Q: The target is the Peptidase C51 domain of Staphylococcus aureus N-acetylmuramoyl-L-alanine amidase sle1: ASATTTNRGYNTPVFSHQNLYTWGQCTYHVFNRRAEIGKGISTYWWNANNWDNAAAADGYTIDNRPTVGSIAQTDVGYYGHVMFVERVNNDGSILVSEMNYSAAPGILTYRTVPAYQVNNYRYIH

The starting minibinder is: DSMSESELREQAEFVLRREGVPPDFTLKIVEPDGGYRATLEFRSRRTGRLAAIIDIFDDNGDFRFVVRLPRELLAQ

The two are predicted to dock like this:
């Protein structure tokens, strides 16, 4: 991993791994999206329900506050779920992008998480 | 509890920008068919051609977008 300095004081290690997450899964999408914005993550974090623990072990800052480009993570569901935060709206809601949530694997969808649900997720910066 | 039309438009336009659809288009909101909230048709102002379709679903306040681009509409 390269140096972990961010412009907001978050610890954000950067990896240059090949995407080994299963094609079309939520993890696959989020890996690619993070790489696209120059904040590539590890390809070895396993299932989404492990991402918060694995990211913490790799030195990432994790909290309950969404930022654009952060990963929203939940353990809900058999394997958990991860999403990419595309926008943080003025009313406290967020727009996320994801695969394998409400559409088939590989189908990209966007949804708004209303403000009262935003704290249901952990955010990996 | 529903997003306003302007909020839906703003988020749809953000999605289109992220997906590389040129920003110079008109928006038409079409009454939903089959239980989703809205279908948004985006047409290029320059060419008049359909640039994208976004289907918006409301699942207990969790709005979901499915983006279809012209090449996907033609490549069946």
């Amino acid at each position: 991993a390269s140096a972990t300095t961010t412009n907001r004081g978050y610890n954000t290690p950067v990896f240059s791994h090949q995407n080994l997450y299963t094609w079309g899964q939520c993890t696959y999408h989020v890996f690619n999206r993070r790489a696209e914005i120059g904040k590539g993550i590890s390809t070895y974090w396993w299932n989404a329900n492990n991402w918060d623990n694995a990211a913490a072990a790799d030195g990432y800052t994790i909290d309950n506050r969404p930022t654009v480009g952060s990963i929203a993570q939940t353990d809900v569901g058999y394997y958990g779920h991860v999403m990419f935060v595309e926008r943080v709206n003025n009313d406290g809601s967020i727009l996320v992008s994801e695969m394998n949530y409400s559409a088939a694997p590989g189908i990209l969808t966007y949804r708004t998480v209303p403000a009262y649900q935003v704290n249901n997720y952990r955010y990996i910066h | 509890d529903s997003m306003s039309e302007s909020e839906l438009r703003e988020q749809a336009e953000f999605v289109l920008r992220r997906e590389g659809v040129p920003p110079d288009f008109t928006l038409k909101i079409v009454e939903p068919d089959g239980g989703y909230r809205a279908t948004l048709e985006f047409r290029s102002r320059r060419t008049g051609r359909l640039a994208a379709i976004i289907d918006i679903f409301d699942d207990n306040g969790d709005f979901r977008f499915v983006v279809r681009l012209p090449r996907e509409l033609l490549a069946q």

A: All structures and binding outcomes here are computed predictions, not laboratory measurements.

Q: The starting binder has no reliable pose to show contacts. How would E10Q and V15Y in its first helix, plus F65V in its fourth strand, change the interaction?

A: They would weaken it, by prediction, so the start remains the running best. The pose stays uncertain, and contacts cannot explain the loss.

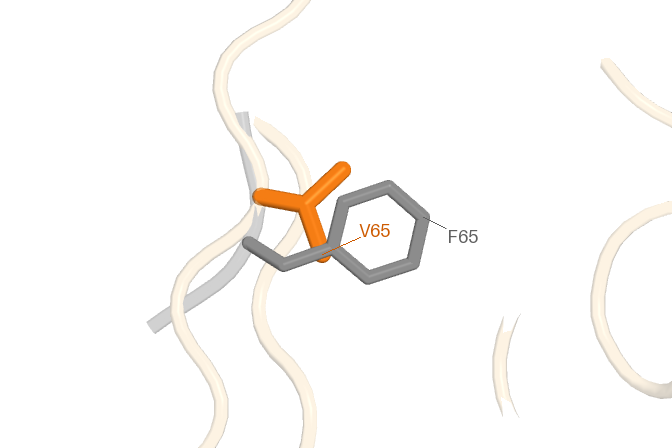
F65V, with the old binder overlaid on the new pose (old side chain gray, new orange); target residues, blue in close-ups, are too distant to appear. In every panel, a dashed line is a polar contact in that particular model; only those that persist from model to model count as bonds in the text.

Q: Again without contacts to go on, classify E13A in that helix plus F63Y in that strand as affinity-enhancing, affinity-reducing or neutral.

A: Neutral, as modelled. There is still no dependable pose, and neither mutation is kept.

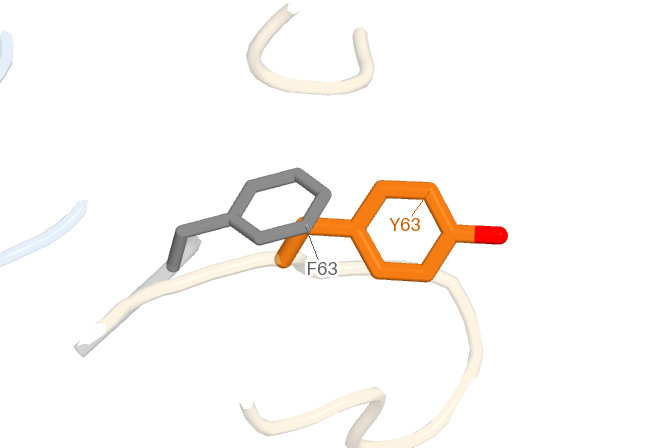
F63Y, with the old binder overlaid on the new pose and no target residue near enough to draw.

Q: Hypothetically, would V15I with F63Y make the starting binder worse or better at binding?

A: Better, by prediction, and this becomes the running best. A pose emerges: binder Ile15 rests against target Leu95 and Tyr110, while binder Tyr63 forms a backbone-to-backbone hydrogen bond with target Thr112. Isoleucine may fill that hydrophobic patch better than valine, though neither mutation is tested alone.

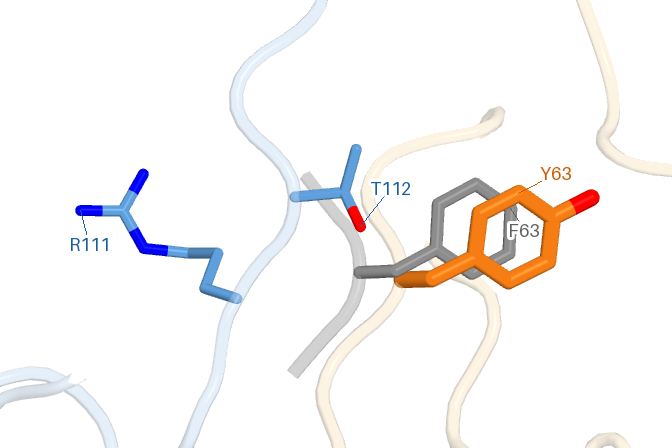
F63Y beside target Arg111 and Thr112.

Q: Binder Tyr63 makes that bond, Phe65 contacts target Leu95 and Tyr110 and bonds to the latter's backbone, and the binder's second-helix Pro70 has no lasting contact. True or false: Y63F, F65L and P70V together would outperform the running best.

A: False, they are predicted to underperform and are dropped. The pose becomes uncertain. Losing aromatic packing at position 65 could contribute, but the effects cannot be separated.

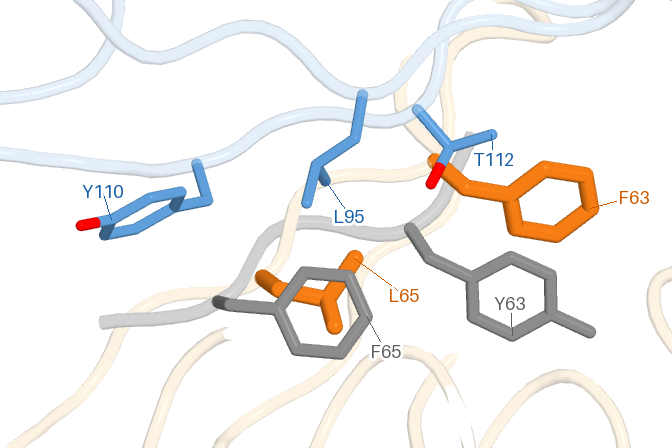
F65L and Y63F with target Leu95, Tyr110 and Thr112.

Q: Next to Tyr63, binder Arg64 lies against target Arg111. What is your best estimate: does Y63L with R64W strengthen, weaken or preserve binding?

A: Preserves it, by this estimate, so the running best stands. Leu63 keeps the backbone bond, and Trp64 spreads over target Tyr101, Ser102, Thr109 and Arg111. Losses along the helix, including binder Arg18's salt bridge to target Glu86, may offset that gain.

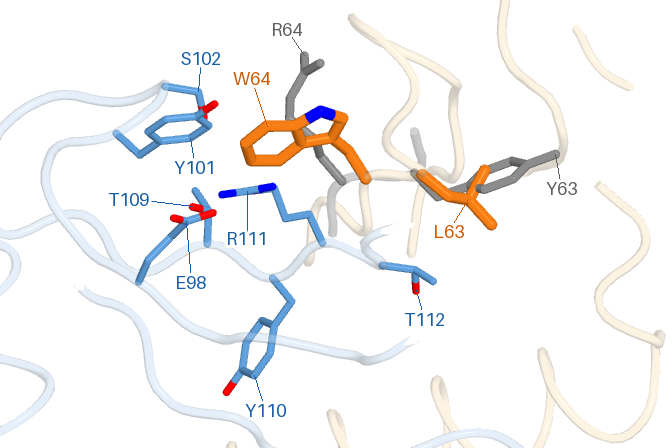
R64W and Y63L with target Tyr101, Ser102, Thr109, Arg111 and Thr112.

Q: In the binder's helix, Phe14 covers target Glu86, Arg87 and Leu95, while binder Tyr63 pairs with target Thr112. Predict the outcome of F14G with Y63Q on complex formation.

A: It is predicted to be strongly disfavoured, and both are discarded. No reliable pose remains. Glycine removes the ring and tends to destabilize helices, a plausible cause, although Y63Q may share the blame.

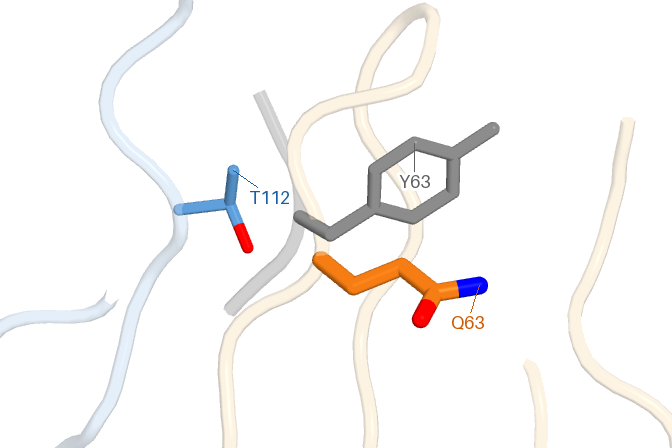
Y63Q beside target Thr112.

Q: Binder Asp62, in the fourth strand, sits against target Arg111. How would D62Q change the interaction?

A: It would strengthen it, as computed, and joins the running best. Gln62 hydrogen-bonds to target Gln117, and binder Tyr63 gains further hydrogen bonding to target Thr112. The longer, neutral amide probably reaches a partner that aspartate cannot.

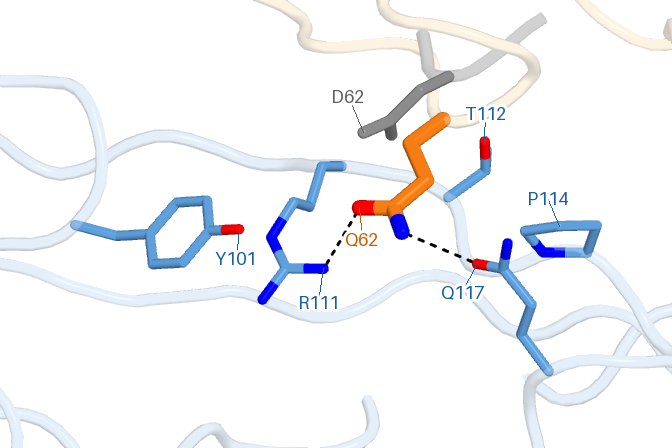
D62Q with target Arg111, Thr112 and Gln117.

Q: At the binder's tip, Asp1 grazes target Pro114 and Tyr116; binder Tyr63 and Arg64 still meet target Thr112 and Arg111, respectively. How would you classify D1M, Y63A and R64H together?

A: Strongly affinity-enhancing, by prediction, and all are carried forward. Met1 has no stable contact, and Ala63 retains the backbone pairing. His64 nestles against target Tyr101, Ser102 and Arg111, hydrogen-bonding to Ser102. A compact, mostly neutral ring may suit Arg111 better than another positive charge, though this step does not isolate it.

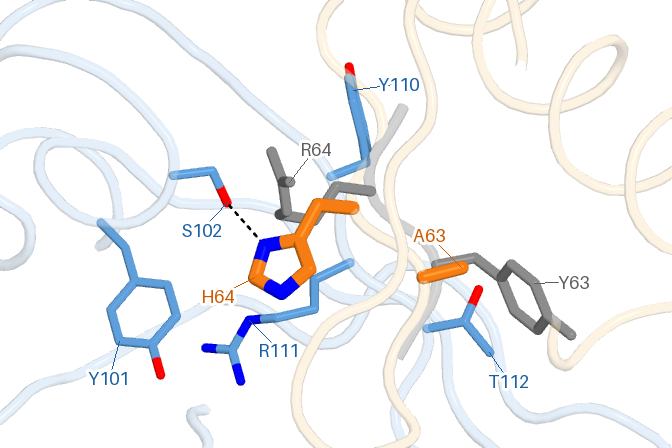
R64H and Y63A with target Tyr101, Ser102, Arg111 and Thr112.

Q: Binder His64 holds those contacts, and helix residue Gln11 hydrogen-bonds to target Asn89. Would Q11L with H64R make binding worse or better?

A: Worse, as modelled, so neither stays. Leu11 loses the hydrogen bond and only brushes the target. Arg64 still bonds to target Ser102 but loses Tyr101 and puts positive charge back beside Arg111. Either mutation could be responsible.

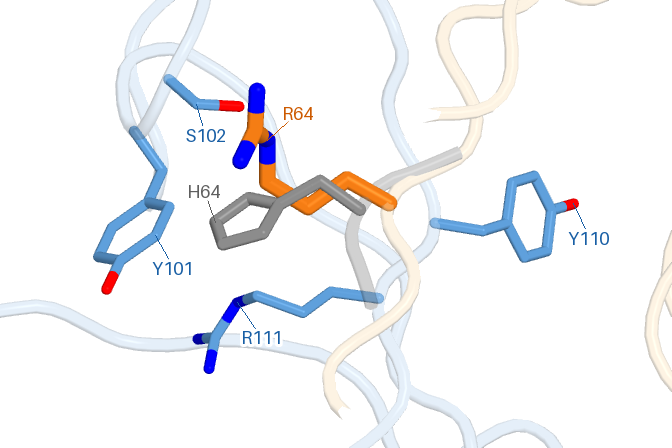
H64R with target Tyr101, Ser102 and Arg111.

Q: Binder Arg18 forms salt bridges with target Glu36 and Glu86 and leans on Tyr110 and the like-charged Arg33. Binder loop residue Asn60 has a backbone hydrogen bond with target Gln117, as binder Ala63 does with target Thr112. True or false: R18K, N60P and A63F would beat the running best.

A: False, the variant is expected to underperform and is set aside. Phe63 keeps the pairing, but Lys18 loses target Glu36 and Tyr110, and Pro60 loses the Gln117 bond. Arginine's broad charged group may span the acids better than lysine, and proline may constrain the loop.

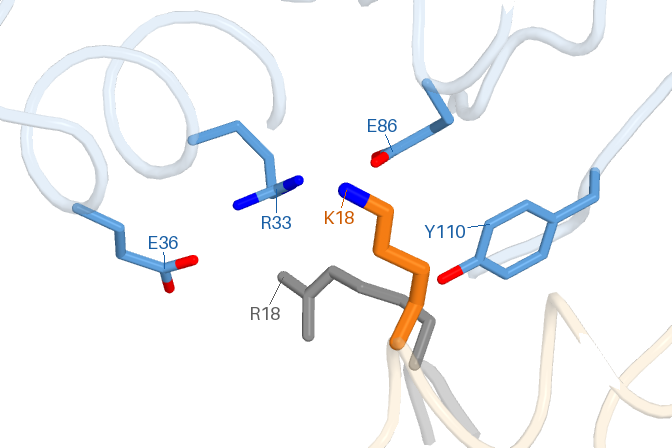
R18K with target Arg33, Glu36, Glu86 and Tyr110.

Q: Binder Met1 has no regular partner, and Ala63 pairs with target Thr112. What do you predict for complex formation with M1D and A63Y?

A: It is predicted to be slightly favoured, and both reversions are kept. Asp1 makes no lasting contact, Tyr63 regains its additional bonding to Thr112, and binder Phe65 now touches that residue too. Tyrosine may seat the strand a little better, but the credit could be shared.

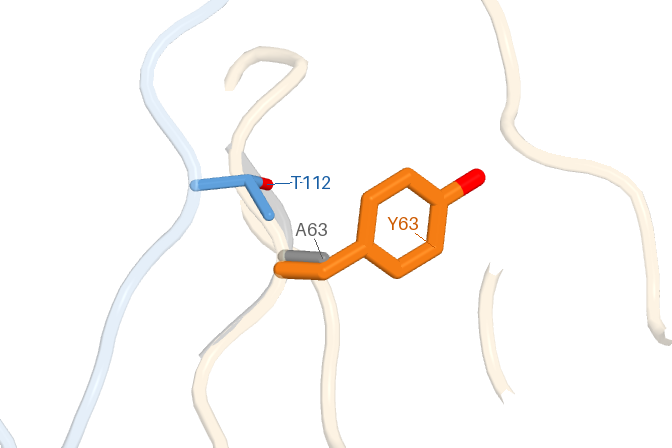
A63Y beside target Thr112.

Q: Binder Gln11 now only skims target Arg87, Asn89, Leu95 and Thr112. Would you estimate that Q11E strengthens, weakens or preserves binding?

A: Preserves it, by this estimate, and it is not adopted. Glu11 forms a salt bridge with Arg87 and contacts Leu95, but binder Glu10 and Ile15 lose those respective interactions. It looks like an even trade.

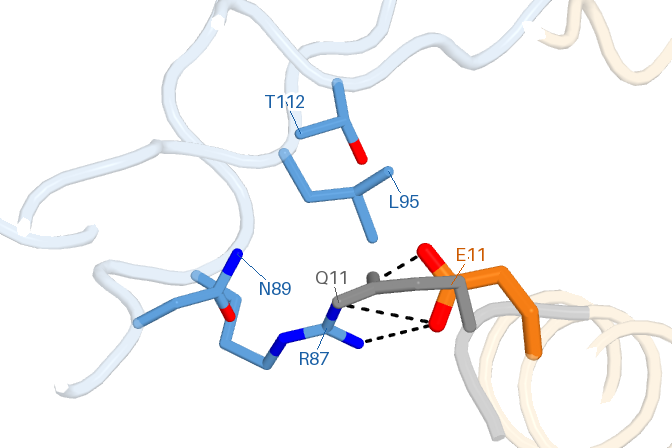
Q11E with target Arg87, Asn89, Leu95 and Thr112.

Q: Binder Ala12 in the helix and Asp33 in a loop lack consistent contacts, while His64 meets target Tyr101, Ser102 and Arg111. How would A12S, D33E and H64R change the interaction?

A: They would weaken it greatly, by prediction, leaving the running best unchanged. Ser12 and Glu33 find no steady partners. Arg64 again loses Tyr101, and binder Asn60 and Val66 lose their contacts with target Gln117 and Thr109. This fits a preference for histidine, though serine may also destabilize the helix.

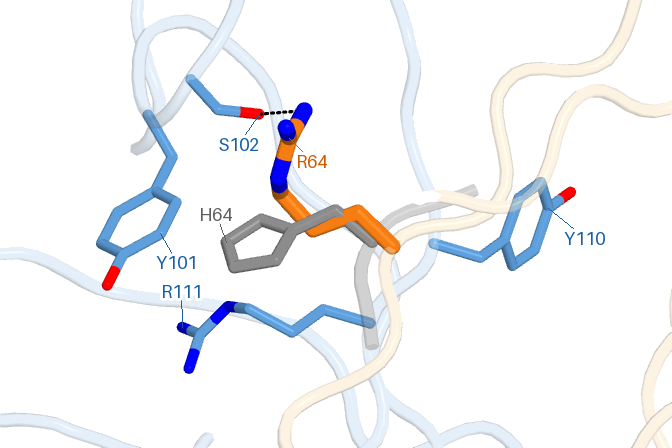
H64R with target Tyr101, Ser102, Tyr110 and Arg111.

Q: Binder Phe14 rests on target Arg87 and Leu95, and binder Gln62 hydrogen-bonds to target Arg111 and Gln117. Is F14Q with Q62S affinity-enhancing, affinity-reducing or neutral?

A: Strongly affinity-reducing, as computed, so both are rejected. Gln14 hydrogen-bonds to target Arg87 and the Glu86 backbone but leaves Leu95. Ser62 swaps its former partners for the target's Thr112 backbone. The new bonds apparently cannot replace the ring's packing and glutamine's reach.

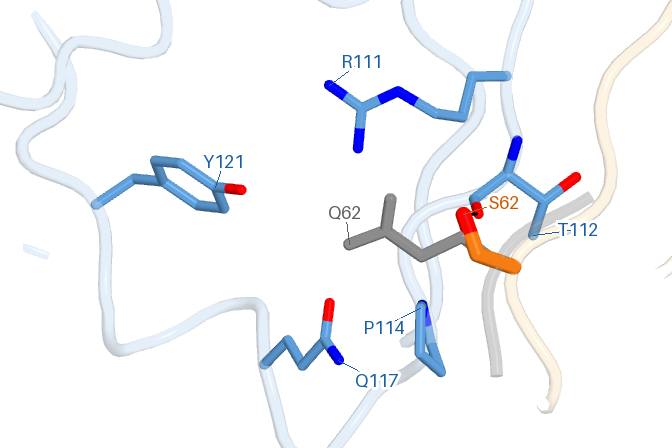
Q62S with target Arg111, Thr112 and Gln117.

Q: Which design is best overall?

A: The one carrying V15I, D62Q, F63Y and R64H, with a confidently modelled interface and far better predicted binding than the start: DSMSESELREQAEFILRREGVPPDFTLKIVEPDGGYRATLEFRSRRTGRLAAIIDIFDDNGQYHFVVRLPRELLAQ

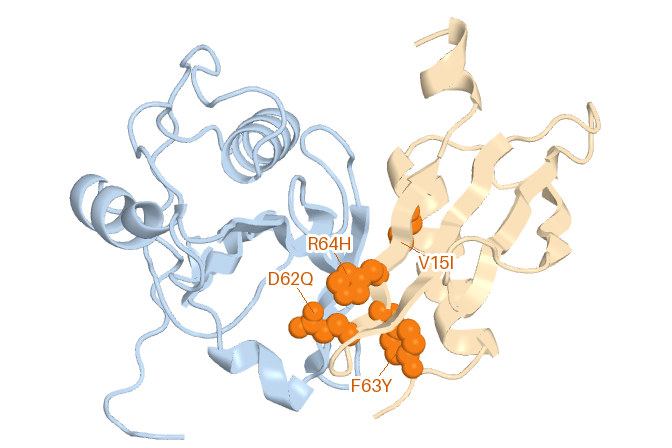
The final complex, with the target pale blue, the binder pale orange and side chains that differ from the start as orange spheres.

Q: What does this target want from a binder?

A: The predictions favor a strand that pairs with the target's backbone, supported by a helix. Binder positions 63 and 65 pair with target Thr112 and Tyr110. Position 63 accepts several side chains, perhaps with a slight edge for tyrosine. The favored neighbours are a long, neutral amide at 62, reaching target Gln117, and histidine at 64, against target Tyr101, Ser102 and Arg111.

Hydrophobic binder residues Phe14, Ile15 and Phe65 cover the patch around target Leu95 and Tyr110. At its rim, binder Arg18 bridges target Glu36 and Glu86, and binder Glu10 meets target Arg87.

The predictions argue against removing the rings at binder positions 14 and 65, shortening Gln62, restoring Arg64, or introducing Lys18 with Pro60, although these warnings rest mostly on combined mutations. They also show little reward for new contacts that merely displace existing ones.